# Designing a minibinder against Ribonuclease Y

The target was Ribonuclease Y from Methanobacteriaceae.

Target sequence: MIIELLKEEGCPPWVIEHSIVVCKKAKEISKHFDVDQDLIEKAALLHDIGRSKTNNIKHAIIGADIVVEHGFSEKVATIIEKHVGSGISEKEAIELGLPKKNYIPNTIEEKIISHADNLINRSNEVNIEFVAEKWKKYNVKNLEESIYRLKKVHEELVGNFEK

Starting binder sequence: QTPLEKVLEIIQNEFPLPDDKGDEIHDIAMFAELRGEFTEDDKDKILSILKETPKDGYEELYNFYNQ

All structures here were computer models, and all outcomes were predicted from them rather than measured.

## Round 1

The substitutions E24I/D27I/F31M ranked worse than the starting design. They replaced two acids on the binder's second helix with isoleucines, and an aromatic ring with a flexible methionine. Neither version could be placed reliably on the target, so contacts could not explain the difference. The starting design remained the current lead.

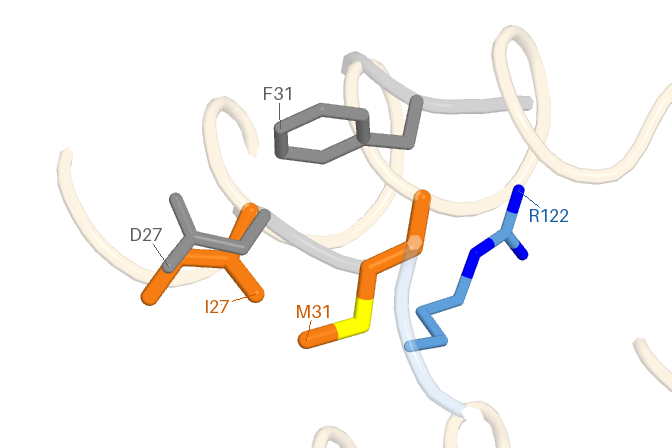
F31M and D27I near target R122, with the old binder laid onto the new pose, old side chains in gray, new ones in orange and the target in blue. These views use one predicted model apiece and draw its polar contacts as dashes; only those that persist from model to model count as bonds in the text.

## Round 2

F15Q/M30W brought a predicted gain and became the current lead. The binder, previously without a clear placement, now settled onto a defined site. Its new W30, on helix 2, lay against target N56, I57, H59 and V84, while Q15, in a loop, made no consistent contact.

Tryptophan offers a broad, rigid face that can cover both aliphatic and polar side chains. That made W30 the likelier source of the gain, although the two substitutions were not tested separately.

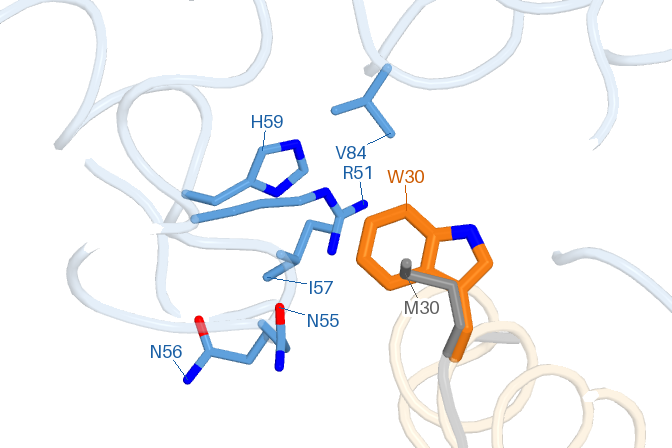
M30W among target R51, N55, N56, I57, H59 and V84.

## Round 3

D23N/F31L/L34F, all on helix 2, ranked far worse than the current lead. In the lead, binder D23 formed a salt bridge with target R122, F31 nestled among target K134, W135, Y138 and V140, and L34 leaned on target I57. The variant had no dependable placement. Losing the charge, removing the ring at 31 or crowding position 34 could each have contributed.

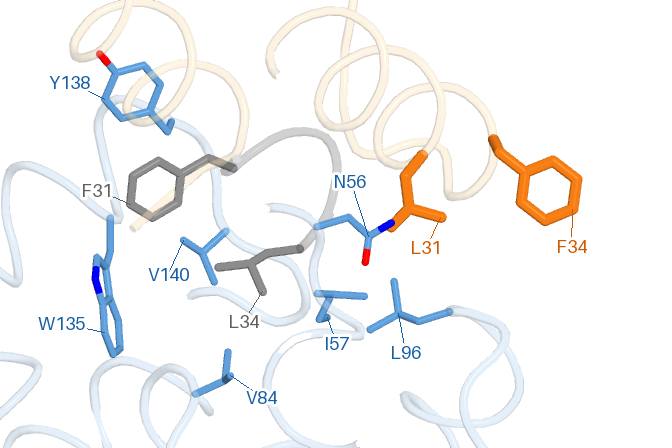
L34F and F31L laid onto the earlier pose, near target I57, L96, W135, Y138 and V140.

## Round 4

With D19T/P54D/G57A, the ranking was essentially unchanged. Binder loop positions 19 and 54 and helix 4 position 57 had no lasting contact with the target before or after, which probably explained their tolerance. Elsewhere, binder L8 came against target N55 and binder E33 gained a hydrogen bond to the backbone of target I57, without evident benefit. The substitutions were not carried forward.

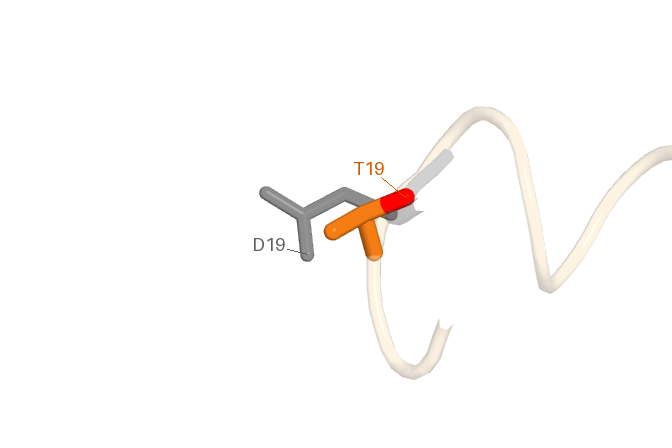
D19T, with no target residue close enough to be drawn.

## Round 5

R35K/G36I was expected to hurt. Binder R35, at the end of helix 2, had donated a hydrogen bond to the backbone of target Y138, and G36 in the following loop had grazed target L96. Afterwards the binder's position was uncertain. Lysine keeps the charge but lacks arginine's reach and hydrogen-bonding geometry, and isoleucine cannot adopt many of the backbone angles open to glycine. Either difference may have mattered.

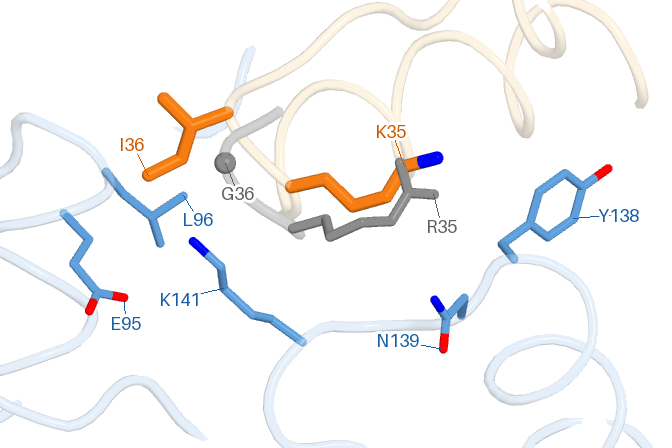
R35K and G36I beside target E95, L96, Y138, N139 and K141.

## Round 6

D27A/I28A/F31Y produced a large predicted loss, and the complex was no longer well defined. Binder D27 had formed salt bridges with target R122 and K134 and rested against Y138, which binder I28 only brushed. Alanine at 27 could not offset those positive charges. Tyrosine at 31 preserved the ring but added a hydroxyl, perhaps hard to accommodate beside target W135 and V140.

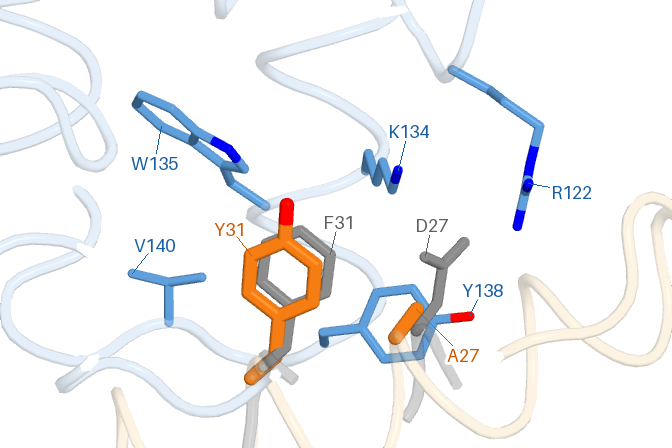
F31Y and D27A with target R122, K134, W135, Y138 and V140.

## Round 7

Q12H/E24Y/R35W ranked worse. On helix 1, H12 lost the glutamine's faint contact with target T54 and N55. On helix 2, Y24 pressed against target K137 and Y138, which the glutamate had only skimmed, and W35 exchanged the arginine's hydrogen bond to Y138 for nonpolar contact with target L96 and V140.

The binder also shifted. Its E33 reached target N55, and its W30 left target I57, H59 and V84 for W14 and R51. The new aromatic contacts apparently did not make up for the lost hydrogen bond and the displacement of W30.

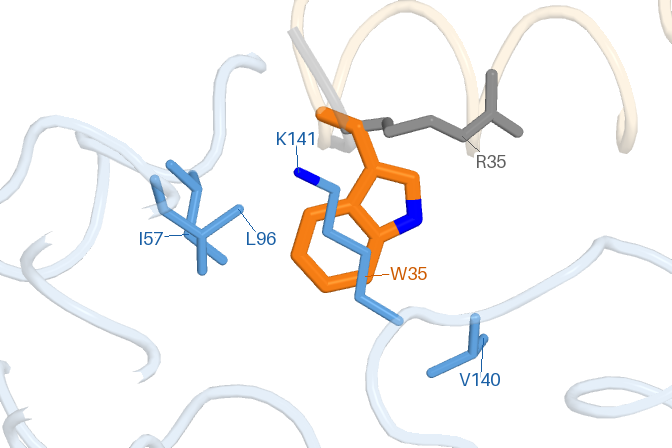
R35W near target I57, L96, V140 and K141, with the old binder laid onto the new pose.

## Round 8

For D27R/L34Y, the result was a predicted loss, with no reliable binding arrangement. Arginine put a positive charge where binder D27 had paired with target R122 and K134, so repulsion was a plausible cause. The tyrosine was also larger and more polar than the leucine that had fitted against target I57.

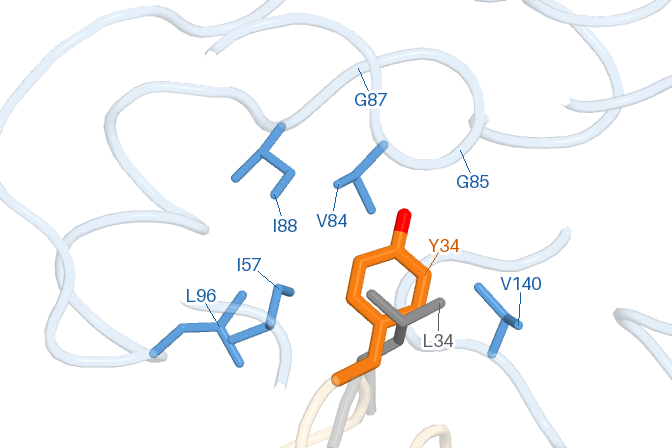
L34Y near target I57, V84, I88, L96 and V140.

## Round 9

L8A/H26Q/E33F was expected to hurt badly. In the current lead, L8 on helix 1 lightly touched target N56, H26 on helix 2 just reached target R122, and binder E33 ran alongside target N56 and I57. The variant found no clear seat. E33 had the most substantial contact of the three, so a bulky ring there may have fitted poorly, though the other substitutions could not be excluded.

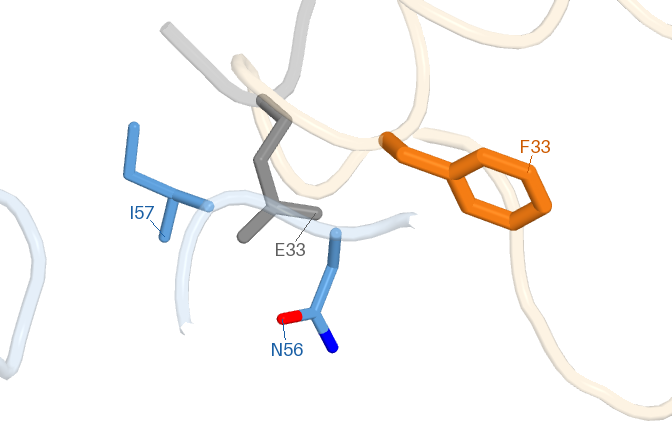
E33F beside target N56 and I57.

## Round 10

The combination D23E/D27T/F31A ranked far worse and left the docking unresolved. Alanine removed the ring that had contacted target K134, W135, Y138 and V140, while threonine removed the charge facing target R122 and K134. Binder position 23 stayed acidic, with a longer side chain, but that apparently could not hold helix 2 in place.

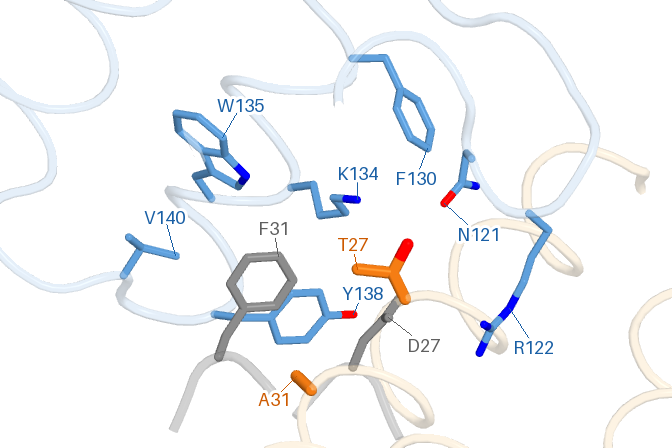
D27T and F31A with target R122, F130, K134, W135, Y138 and V140.

## Round 11

Q15K/W30I/G57A led to a large predicted loss, and the binder again lacked a settled position. Binder Q15 and G57 had made no regular contact, and G57A had been part of the neutral set in round 4. Suspicion therefore fell on W30I. Isoleucine, like the original methionine, is hydrophobic but was probably too small to span target N56, I57, H59 and V84.

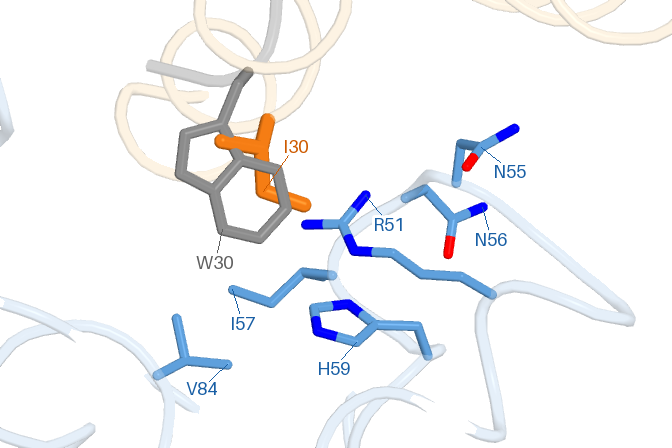
W30I among target R51, N55, N56, I57, H59 and V84.

## Round 12

E24R/D27A/E33K ranked far below the current lead. It stripped helix 2 of the acids near target K137 and Y138, at target R122 and K134, and beside target N56 and I57, respectively. No trustworthy complex emerged. Besides losing the D27 salt bridges, the helix became much more positive, a likely mismatch for this basic surface.

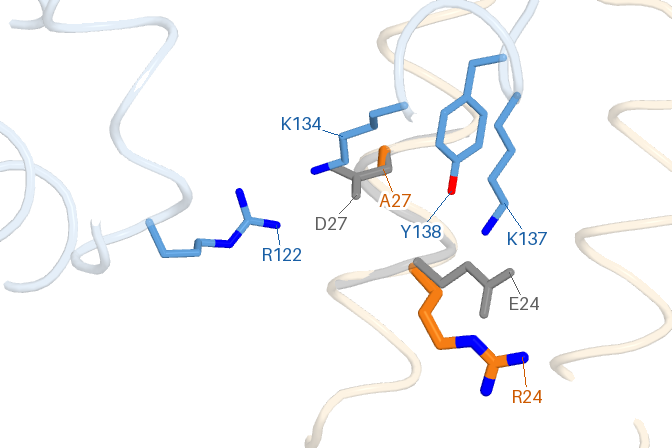
D27A and E24R laid onto the earlier pose, near target R122, K134, K137 and Y138.

## Round 13

D23Q/D27E/I28M gave a large predicted loss, with the binder's placement in doubt. Glutamine neutralized binder D23, a salt-bridge partner of target R122, and methionine replaced a residue that only brushed target Y138. Glutamate kept the charge at 27 but extended it by a carbon. The result suggested that the charge at 23, the short reach at 27, or both were important.

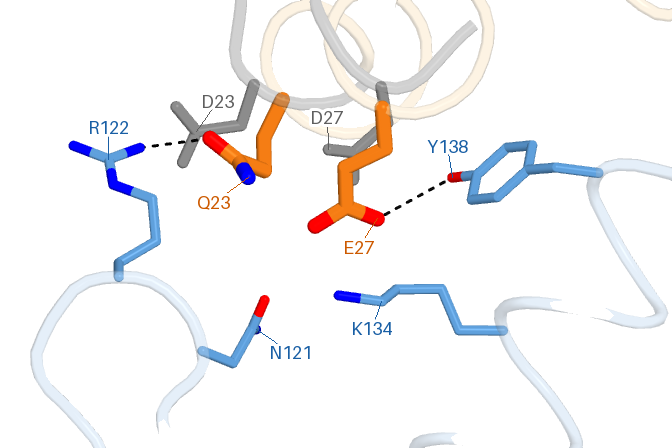
D27E and D23Q facing target N121, R122, K134 and Y138.

## Round 14

D27E/L34Y was expected to hurt. The lead's salt bridges from binder D27 and its contact between binder L34 and target I57 gave way to an ill-defined complex. Round 8 had paired the same tyrosine with arginine at 27 and also ranked worse. Since keeping the negative charge did not rescue the design, the tyrosine may have been at fault in both, or position 27 may have needed aspartate specifically.

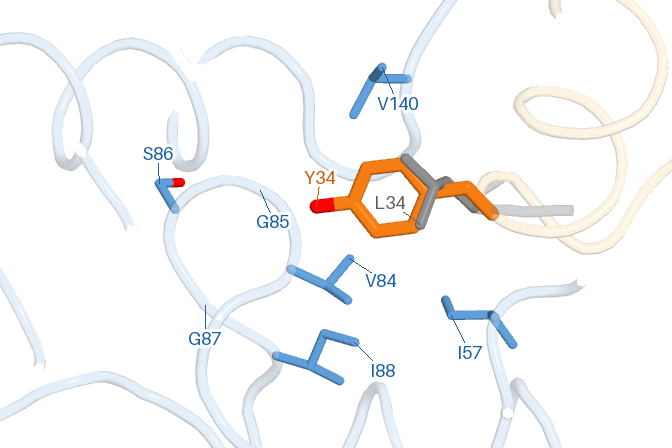
L34Y near target I57, V84, G85, I88 and V140.

## Round 15

With F31N/E33L, the design ranked far worse and could not be docked with confidence. A small polar amide at binder position 31 was probably a poor replacement for the ring against target W135, Y138 and V140. Leucine at 33, like phenylalanine in round 9, also removed a polar tip from beside target N56 and I57.

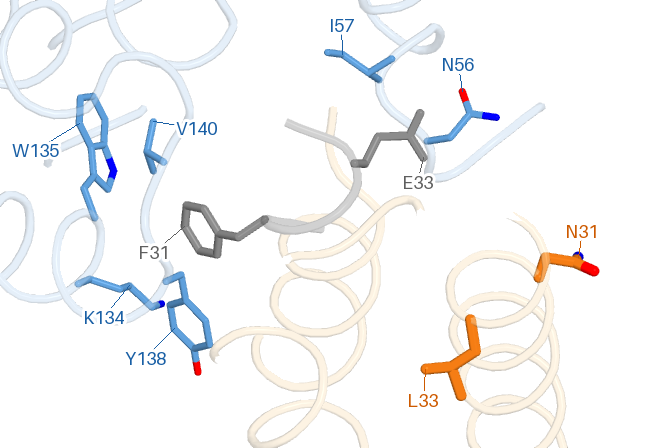
F31N and E33L laid onto the earlier pose, near target N56, I57, K134, W135, Y138 and V140.

## Round 16

L8F/E33Q was expected to help, and it became the current lead. Binder F8 lay against target N55 and N56, where leucine had only grazed N56. Binder Q33 kept the contacts with target N56 and I57 and added a hydrogen bond to the I57 backbone. Glutamine is about the size of glutamate but is neutral and can donate hydrogen bonds, which may have suited this uncharged patch.

Binder Q12 also gained hydrogen bonds to the backbones of target R51 and N55 and contact with K53, while binder L34 parted from target I57. The credit could not be divided between the two substitutions.

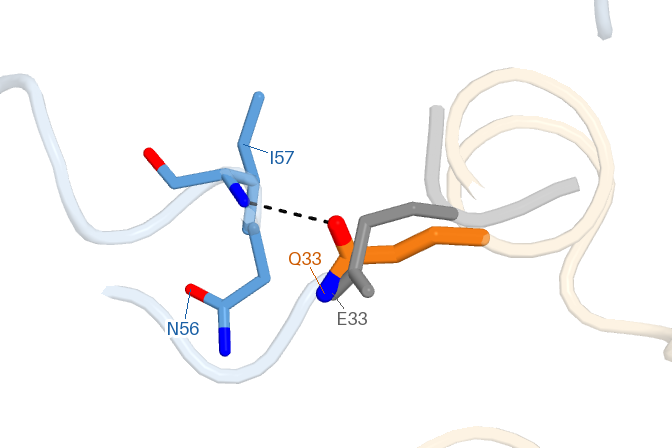
E33Q beside target N56 and I57.

## Round 17

I11Y/T53I came out as a predicted loss. On helix 1, Y11 only skimmed target W14 and N55, much as isoleucine had skimmed N55. Binder position 53, on helix 3, had no steady contact either way. Binder L34 regained target I57, while binder Q12 lost target K53. These small changes did not clearly explain the result.

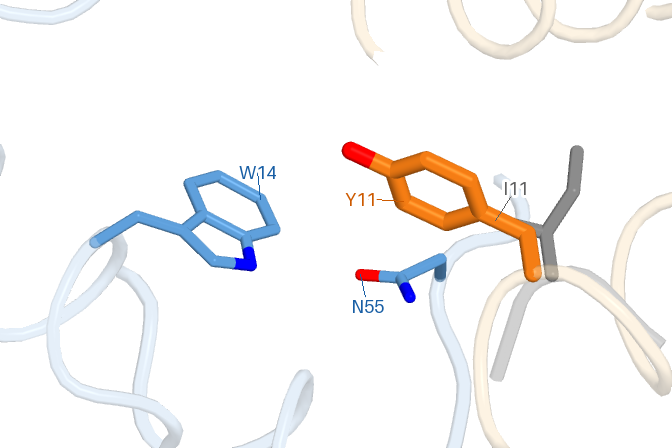
I11Y near target W14 and N55.

## Round 18

Q12F/P16N/K43A ranked worse. Binder Q12 had hydrogen-bonded to target R51 and N55 and rested on K53 and T54, whereas F12 met only N55. A backbone hydrogen bond between binder D23 and target R122 also disappeared. Binder positions 16, in a loop, and 43, on helix 3, had no consistent contact before or after, although removing the proline could have loosened the loop. The cause was not isolated.

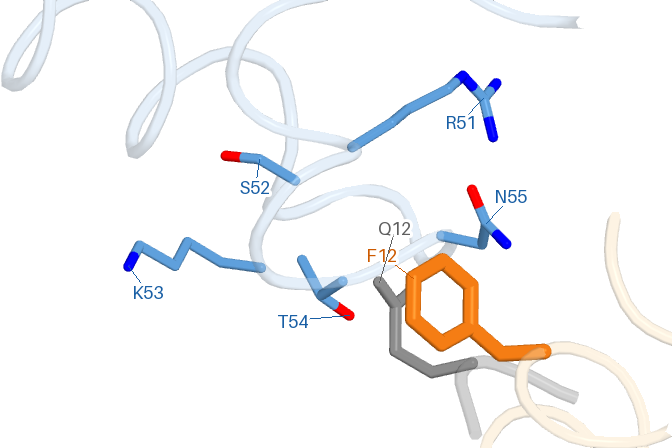
Q12F alongside target R51, S52, K53, T54 and N55.

## Round 19

Q12F/H26L/P54A delivered a large predicted gain and became the current lead. Binder F12 again gave up the glutamine's hydrogen bonds, but this time its ring lay along target S52, K53 and T54. On helix 2, L26 traded the histidine's hydrogen bond to target R51 for contact with target W14, whose indole is a natural partner for leucine. Binder loop position 54 still had no lasting contact.

Because Q12F also appeared in round 18, its value seemed to depend on the accompanying substitutions. The new hydrophobic contact at 26 and the different seating of F12 were plausible contributors, but neither was tested alone.

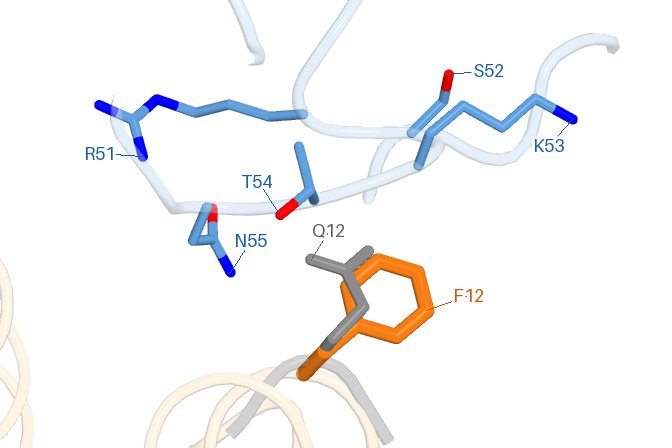
Q12F alongside target R51, S52, K53, T54 and N55.

## The best design

The round 19 design was the best overall. It carried L8F/Q12F/F15Q/H26L/M30W/E33Q/P54A, ranked far better than the start and had a confidently predicted interface.

Final binder sequence: QTPLEKVFEIIFNEQPLPDDKGDEILDIAWFAQLRGEFTEDDKDKILSILKETAKDGYEELYNFYNQ

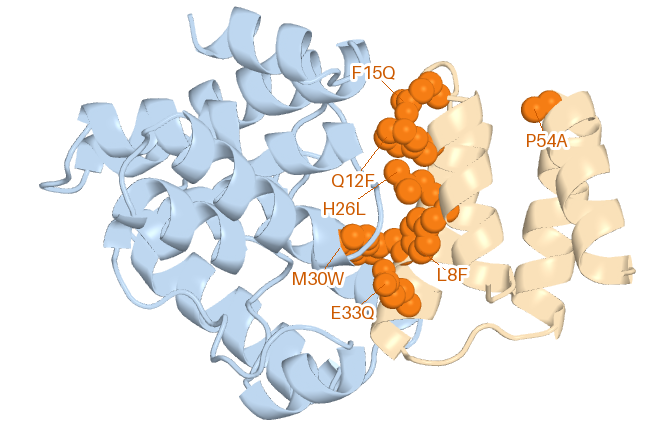
The whole final complex, with the target in pale blue, the binder in pale orange and side chains that differ from the start as orange spheres.

## What this target wants from a binder

The predictions favored an interface built on helix 2 with two aromatic anchors: binder W30 against target N56, I57, H59 and V84, and binder F31 against target K134, W135, Y138 and V140. Short acids at binder positions 23 and 27 paired with target R122 and K134, respectively, and a leucine at 26 met target W14. Binder Q33 and R35 supplied hydrogen bonds to the backbones of target I57 and Y138. On helix 1, the best design used aromatic rings at 8 and 12 to cover target S52 through N56, while binder Q15 in the next loop rested on target P12.

The predictions disfavored designs that shrank either anchor, added polarity at 31, replaced the aspartates at 23 or 27, put a ring at 34, made 33 hydrophobic or positive, or gave up R35. Because substitutions always came in groups, these preferences were inferred from patterns across rounds.